# Fitting a nanobody to a RelE/ParE family toxin

The target is a RelE/ParE family toxin from a type II toxin-antitoxin system of Mobiluncus mulieris, and the sequence used here may be one domain of the protein.

Target sequence: MIWKTKYTGEAYKQLRKMDKTAARRVESYVNELSSLNDPRQRGKALTGVFGGLWRYQVGDYRVICKIIDGELTVIVIRIAHRSRAYRE

The site spans two loops, neighbouring strands and part of a helix. The binder is a nanobody (VHH), numbered sequentially along its chain rather than by an antibody scheme.

Starting nanobody: QLQLVESGGGLVQAGGSMRLSCAASGSFSDLAMGWHRQAPGKQRELVAAILDDMTYYDDSVKGRFTISRDNTKNTVYLQMNSLKVEDTAVYYCARDAREGGRLVTYWGQGTQVTVSS

Modelled complex:
């Protein structure tokens, strides 16, 4: 099953500001999601106010996504260093 | 304990604007606040959220809705512009809080927003 992957403008800007090696790791990881039967086989569901979104850990970064089953699309909406990621 | 009081809903014509408010009785700090909505026959979905400087908007509302907060009033706002009939829903304010070391989410009672053509 092939999932489409997209980045919001904000996520793309974050990707461009990152360390190059870290950015490549995130892009590679996200590309790998396209070949899964269900991208939710990896990562974790967000809870609370952000419920309905999904997160992945890639090195020191958290990658926040919206997954749209009807479109077979994973949209990266935010990339944040885990020291600046959502705190409880 | 922690109470969320939503206000600002009602009936509005397509293309119009509306501002929702959600005031909390307790203080906010470093935890997320946001708005979900539930249209008839659909599941509740996240519309917008704010955490510190970070904002999130669903693609269906981006560019039309703005979330903001006033920490001095413990209030979060959702400014809704260029409203469409498909924005009709019950809008729920949500706020994360830490209680006993656990993340707990408080929900408002919901406010109806109806957009007529």
């Amino acid at each position: 099953m092939i999932w489409k992957t997209k980045y919001t403008g904000e996520a793309y800007k974050q990707l461009r500001k990152m360390d190059k090696t870290a950015a490549r790791r995130v892009e590679s990881y996200v590309n790998e999601l396209s070949s899964l039967n269900d991208p939710r086989q990896r990562g974790k569901a967000l809870t609370g106010v952000f419920g309905g979104l999904w997160r992945y850990q890639v090195g020191d970064y958290r990658v926040i996504c919206k997954i749209i089953d009807g479109e077979l699309t994973v949209i990266v909406i935010r990339i944040a260093h885990r020291s600046r990621a959502y705190r409880e | 304990q922690l109470q969320l009081v939503e206000s600002g809903g009602g009936l509005v014509q397509a293309g119009g604007s509306m501002r929702l408010s959600c005031a909390a009785s307790g203080s906010f700090s470093d935890l997320a606040m946001g708005w979900h909505r539930q249209a008839p026959g659909k599941q509740r979905e996240l519309v917008a959220a704010i955490l510190d400087d970070m904002t999130y908007y669903d693609d269906s509302v981006k560019g039309r809705f703005t979330i903001s907060r006033d920490n001095t009033k413990n209030t979060v706002y959702l400014q809704m512009n260029s409203l469409k009939v498909e924005d009709t829903a019950v809008y729920y304010c949500a706020r994360d809080a830490r209680e006993g070391g656990r993340l707990v989410t408080y929900w408002g009672q919901g406010t109806q927003v109806t957009v007529s053509s």

One target loop carries Gly48, Val49, Phe50, Gly51 and Leu53, and the other carries Tyr86, Arg87 and Glu88. The strands contribute Lys66, Ile75, Ile77 and Arg78, and the helix adds Glu10 and Gln14.

All structures and binding effects described here are computed, not measured. Each step makes one swap in the working design, the best nanobody up to that point, and is compared with it.

## CDR3 and CDR1 at the target loops

The first swap is T105V in CDR3, where the threonine rests against target Gly48. Predicted affinity is essentially unchanged, and Thr105 stays. Valine makes the same contact, while binder Leu103 picks up target Tyr86. The two side chains are similar in shape, so the threonine hydroxyl seems to add little at this stage.

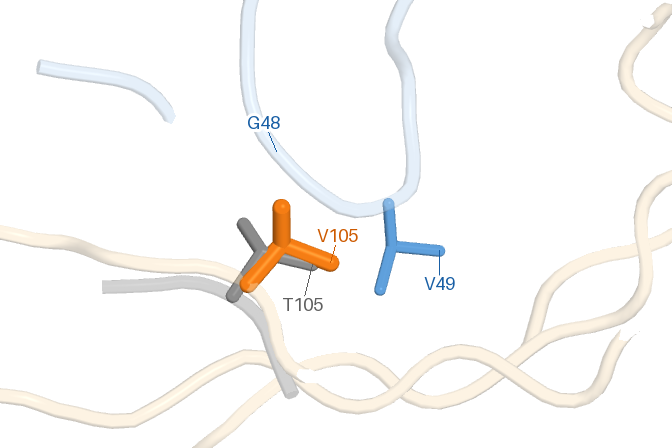
T105V beside target Gly48 and Val49, with the old side chain in gray, the new one in orange and target residues in blue. Here and below, any dashes link polar atoms that lie close in one sampled model; the text goes by what most predictions agree on, which may be fewer bonds.

In CDR1, L31N replaces a leucine that only grazes target Tyr86 and Arg87. The variant comes out level in the prediction and is not kept. Asparagine finds no lasting contact with the target, which suggests that the leucine's light touch is worth little.

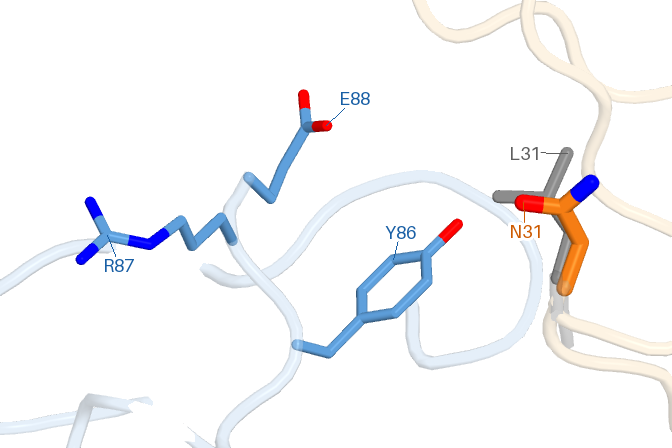
L31N shown with target Tyr86, Arg87 and Glu88.

## CDR2 between the hydrophobic loop and the strands

Binder Ala49 lies against target Phe50, and A49Y exchanges its methyl group for a phenolic side chain. Predicted affinity rises, and Tyr49 enters the working design. The tyrosine still meets Phe50, but its surroundings shift: binder His36, Ala94 and Leu103 gain contacts with target Gly51, Val49 and Tyr86, respectively. Binder Leu51 leaves Phe50, and binder Asp96 loses its hydrogen bond to the Val49 backbone. The larger ring probably fills space beside the hydrophobic loop and changes how that loop sits on the nanobody.

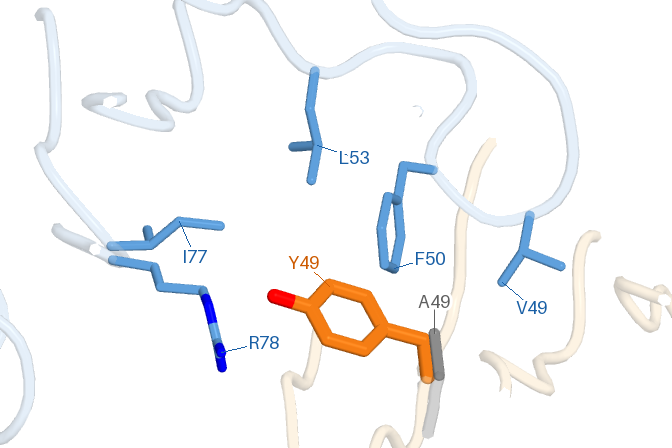
A49Y among target Val49, Phe50, Leu53, Ile77 and Arg78.

Further along CDR2, M54L alters a methionine that leans on target Arg78. The modelled interaction is about as strong as before, so Met54 remains. Leucine touches the same arginine, and one aliphatic side chain apparently serves as well as the other.

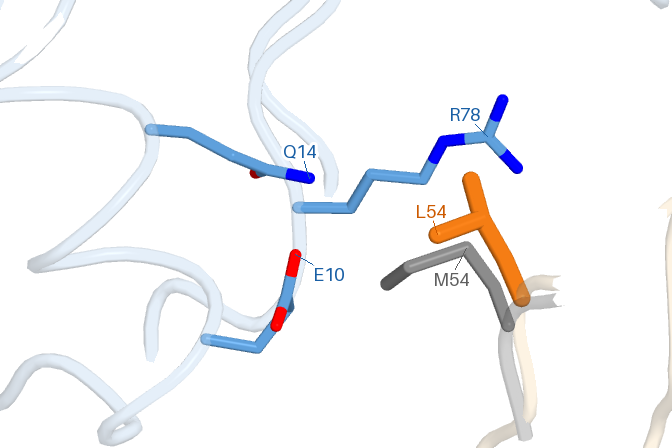
M54L near target Glu10, Gln14 and Arg78.

Y56N puts a small amide in place of the CDR2 tyrosine that covers target Ile77. This variant comes out far behind in the prediction and is discarded. Asn56 hydrogen-bonds to target Glu10 but gives up Ile77. Binder Leu51 regains target Phe50, while framework residues His36 and Trp107 lose target Gly51 and Gly48. The new polar contact seems a poor exchange for a broad ring against a hydrophobic side chain.

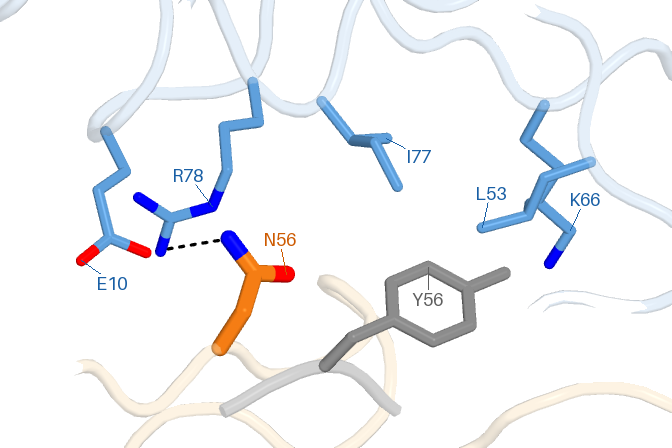
Y56N with target Glu10, Leu53, Lys66, Ile77 and Arg78.

The next step, M54F, returns to the methionine beside target Arg78. The modelled interaction gets stronger, and Phe54 is carried forward with Tyr49. The ring lies against target Glu10 as well as Arg78, and binder Tyr49 now reaches target Leu53. Charged side chains have hydrocarbon stems, and a flat, rigid ring may cover these better than methionine or leucine does.

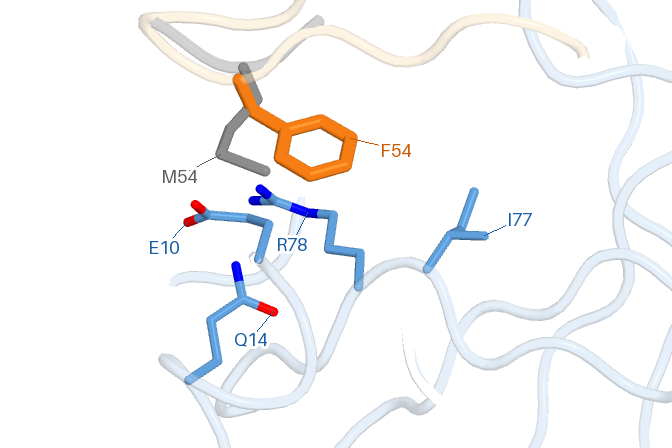
M54F beside target Glu10, Gln14, Ile77 and Arg78.

## Around target Val49 and Tyr86

In the working design, CDR3 residue Asp96 touches and hydrogen-bonds to target Tyr86 and forms a salt bridge with target Arg87. With the swap D96F, predicted affinity falls sharply, so the aspartate stays. Phenylalanine settles against target Val49, Phe50 and Glu88 instead. Binder Leu31 gains target Arg87, but binder Ala32 loses its contacts with Val49 and Tyr86, including a backbone hydrogen bond to the latter. The added hydrophobic surface probably cannot repay the lost polar pairings and the disturbance to CDR1.

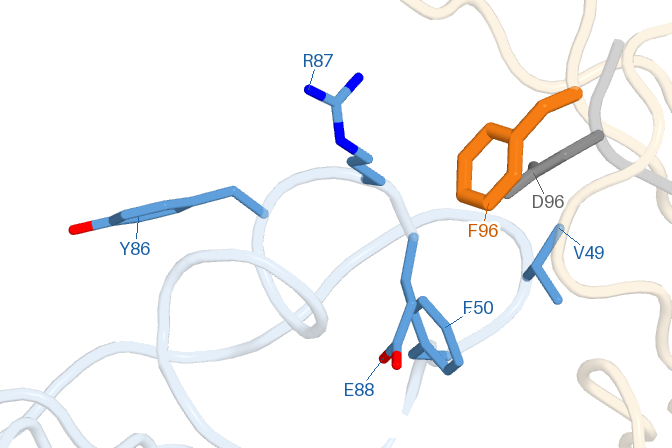
D96F among target Val49, Phe50, Tyr86, Arg87 and Glu88.

L31G removes the side chain of the CDR1 leucine, which by now rests on target Tyr86. The variant comes out ahead in the prediction, and Gly31 joins Tyr49 and Phe54 in the working design. Glycine only brushes Tyr86, and the hydrogen bond from the backbone of binder Ala32 to that residue disappears. The contacts do not explain the gain. Since asparagine made no difference earlier, glycine's backbone freedom may matter more than simply removing the leucine.

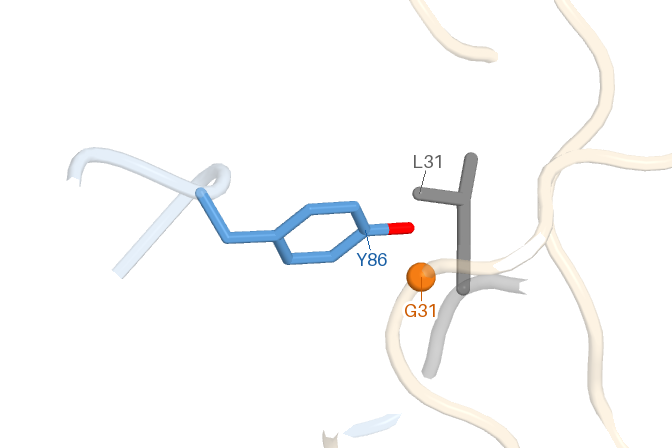
L31G next to target Tyr86.

At the base of CDR3, A94D introduces a carboxylate where alanine touches target Val49. The modelled interaction becomes much weaker, and Ala94 is retained. The variant cannot be placed reliably on the target, so its contacts are unknown. A likely cause is the cost of stripping water from a charged group and crowding it against valine.

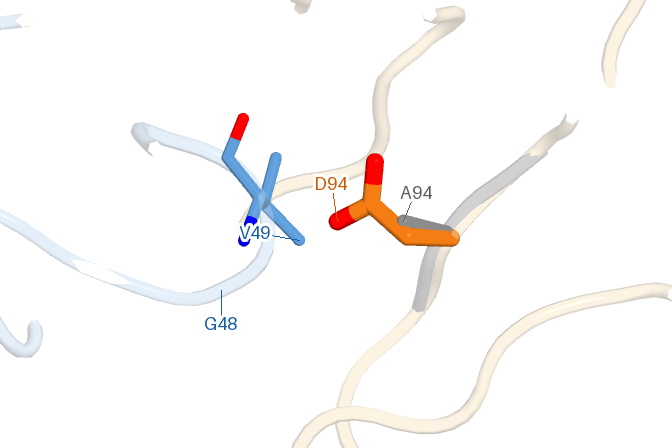
A94D laid onto the earlier design's pose, with target Gly48 and Val49.

## The CDR2 face and neighbouring CDR1

F54H changes the binder ring that lies across target Glu10 and Arg78. Predicted affinity falls, and the swap is dropped. Histidine keeps the Arg78 contact and hydrogen-bonds to Glu10, and the backbone of binder Ala32 bonds to target Tyr86 again. Even so, the smaller, more polar ring appears to suit this surface less well than a phenyl group.

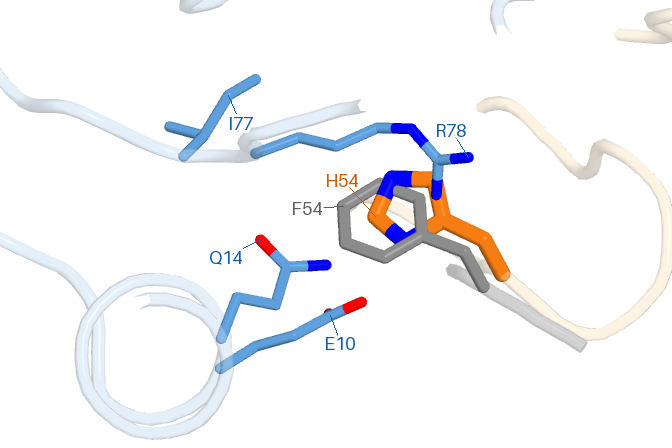
F54H with target Glu10, Gln14, Ile77 and Arg78.

In CDR1, A32V enlarges an alanine nestled among target Val49, Phe50 and Tyr86. The prediction shows no real change, leaving Ala32 in place. Valine touches the same residues, while binder Tyr49 slips off target Leu53. There seems to be room for a little more bulk here, but no reward for it.

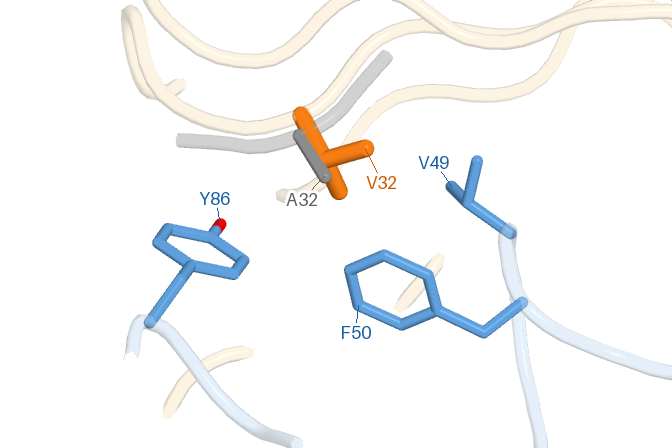
A32V among target Val49, Phe50 and Tyr86.

F54W offers a larger ring system in place of the phenylalanine on target Glu10 and Arg78. In the prediction it comes out far behind, and Phe54 stays. Tryptophan retains those partners and adds target Ile77, and the backbone bond from binder Ala32 to target Tyr86 returns. However, binder Tyr49 loses target Leu53, and binder Asp96 no longer fits closely against target Arg87. The indole may be too bulky to let the rest of the interface settle, though the contacts alone do not account for the size of the drop.

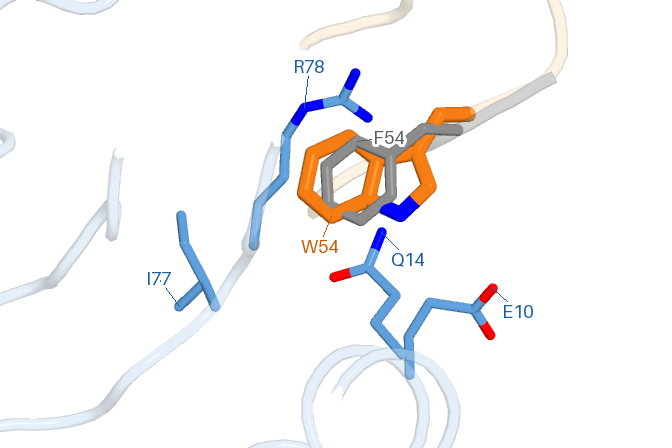
F54W beside target Glu10, Gln14, Ile77 and Arg78.

Y56F removes only the hydroxyl from the binder tyrosine on target Ile77. The modelled interaction gets weaker, so the tyrosine is kept. Phenylalanine still covers Ile77, although binder Tyr49 parts from target Leu53. The hydroxyl has no identified hydrogen-bond partner on the target, and its apparent value may lie in positioning the ring or facing solvent.

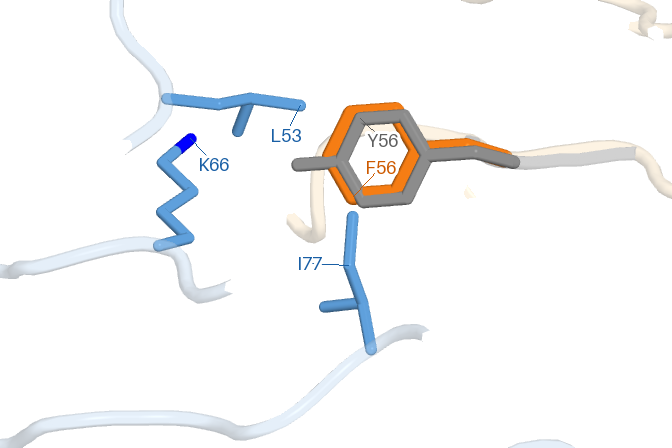
Y56F near target Leu53, Lys66 and Ile77.

The reversal Y49A takes away the binder ring that touches target Phe50 and Leu53. Predicted affinity falls steeply, and the working design keeps Tyr49. Alanine reaches only Phe50. Binder Leu51 and Phe54 also move onto Phe50, and binder Asp96 recovers its bond to the backbone of target Val49. Meanwhile, binder His36, Phe54 and Ala94 lose target Gly51, Glu10 and Val49, respectively. Much of this mirrors A49Y, supporting the idea that the tyrosine determines how the surrounding interface is seated.

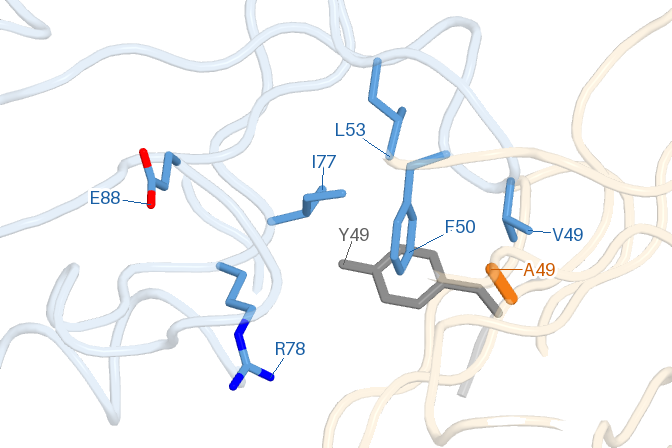
Y49A with target Val49, Phe50, Leu53, Ile77, Arg78 and Glu88.

F54M restores the starting residue where phenylalanine spans target Glu10 and Arg78. This variant comes out behind in the prediction and is set aside. Methionine holds Arg78 alone. As with tryptophan, binder Ala32 regains its backbone bond to target Tyr86, while binder Tyr49 and Asp96 lose their close fit with target Leu53 and Arg87. The phenyl ring's advantage thus appears to persist with Gly31 present.

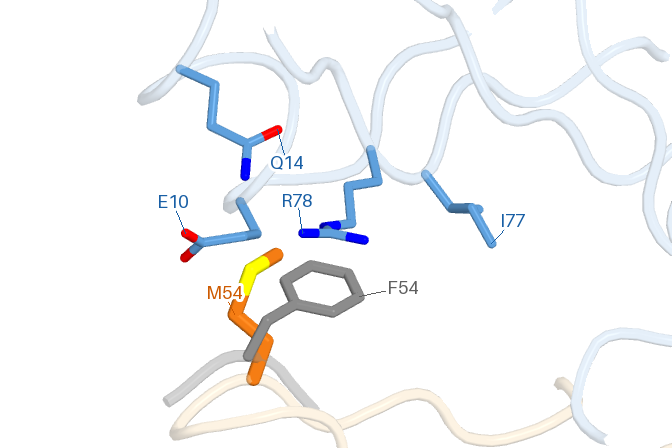
F54M near target Glu10, Gln14, Ile77 and Arg78.

With F54N, a short amide replaces the same ring on target Glu10 and Arg78. The modelled interaction weakens, and Phe54 again remains. Asparagine loses Arg78 and scarcely reaches Glu10, and the changes elsewhere match those seen with methionine. Taken together, the swaps here suggest a need for a nonpolar ring of intermediate size.

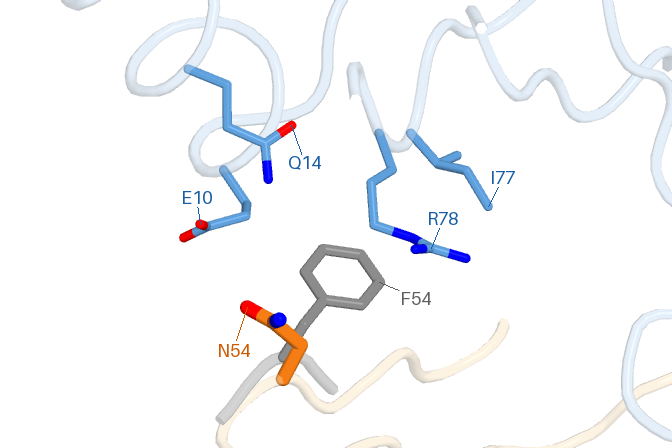
F54N shown with target Glu10, Gln14, Ile77 and Arg78.

Y56V substitutes a short, branched side chain for the binder tyrosine over target Ile77. Predicted affinity falls a long way, and the swap is not adopted. Valine still touches Ile77, but binder Asp96 loses its close fit with target Arg87. Hydrophobic contact alone seems insufficient: the losses with valine and asparagine are larger than with phenylalanine, which points to a role for the ring itself.

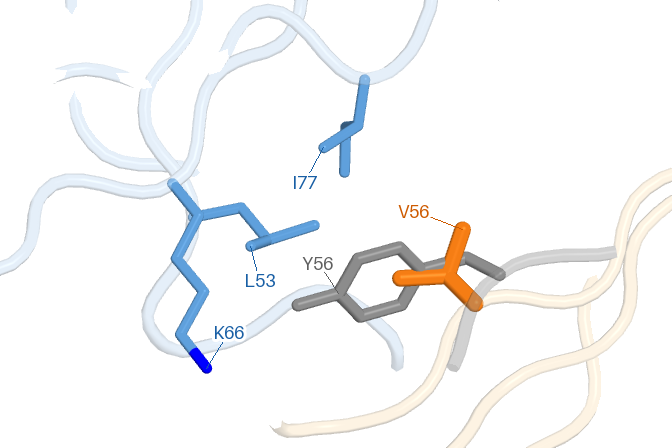
Y56V beside target Leu53, Lys66 and Ile77.

Y49R places a long, positively charged side chain where the binder tyrosine meets target Phe50 and Leu53. The variant comes out far behind in the prediction, so Tyr49 stays. No dependable arrangement of the complex emerges from which to read contacts. Arginine is probably ill suited to this hydrophobic patch, and its size does not make it a substitute for an aromatic ring.

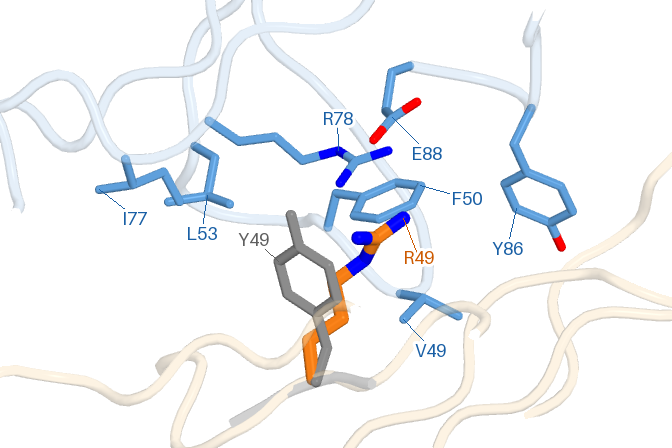
Y49R laid onto the earlier design's pose, with target residues including Val49, Phe50, Leu53 and Tyr86.

## The interface as a whole

The best design combines L31G/A49Y/M54F and comes out far ahead of the starting nanobody in the prediction, with a confidently modelled interface.

Final nanobody: QLQLVESGGGLVQAGGSMRLSCAASGSFSDGAMGWHRQAPGKQRELVAYILDDFTYYDDSVKGRFTISRDNTKNTVYLQMNSLKVEDTAVYYCARDAREGGRLVTYWGQGTQVTVSS

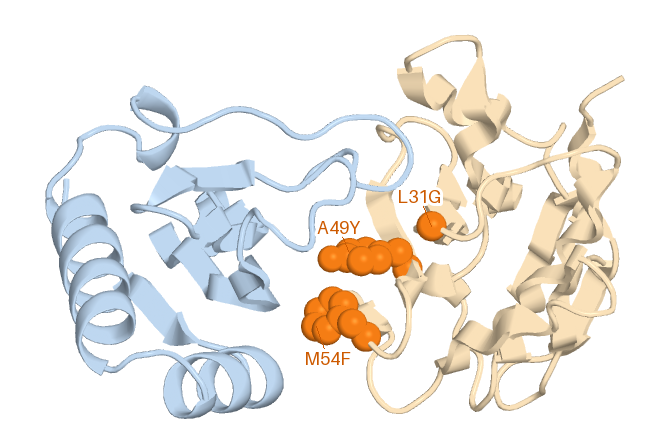
The final complex, with the target in pale blue, the binder in pale orange and the side chains changed by L31G/A49Y/M54F as orange spheres.

The predictions favor an aromatic CDR2 face. Binder Tyr49 sits against target Phe50 and Leu53, binder Phe54 across target Glu10 and Arg78, and binder Tyr56 over target Ile77. The choice of ring matters, with phenylalanine preferred to histidine or tryptophan at 54, and tyrosine preferred to phenylalanine at 56.

Near the target loops, the predictions favor small binder residues: glycine at 31, alanine or valine at 32, and alanine at 94. They also favor aspartate at 96, paired with target Tyr86 and Arg87. Binder Thr105 touches target Gly48 and, in the final model, hydrogen-bonds to Arg87. That model also includes a salt bridge from binder Asp58 to target Lys66 and a hydrogen bond from binder His36 to the backbone of target Val49, although no swap tests either.

The changes to avoid, on the computed evidence, are charge against the hydrophobic loop, as with binder Arg49 or Asp94, loss of the rings at 49, 54 or 56, an oversized ring at 54, and a bulky hydrophobic residue in place of Asp96.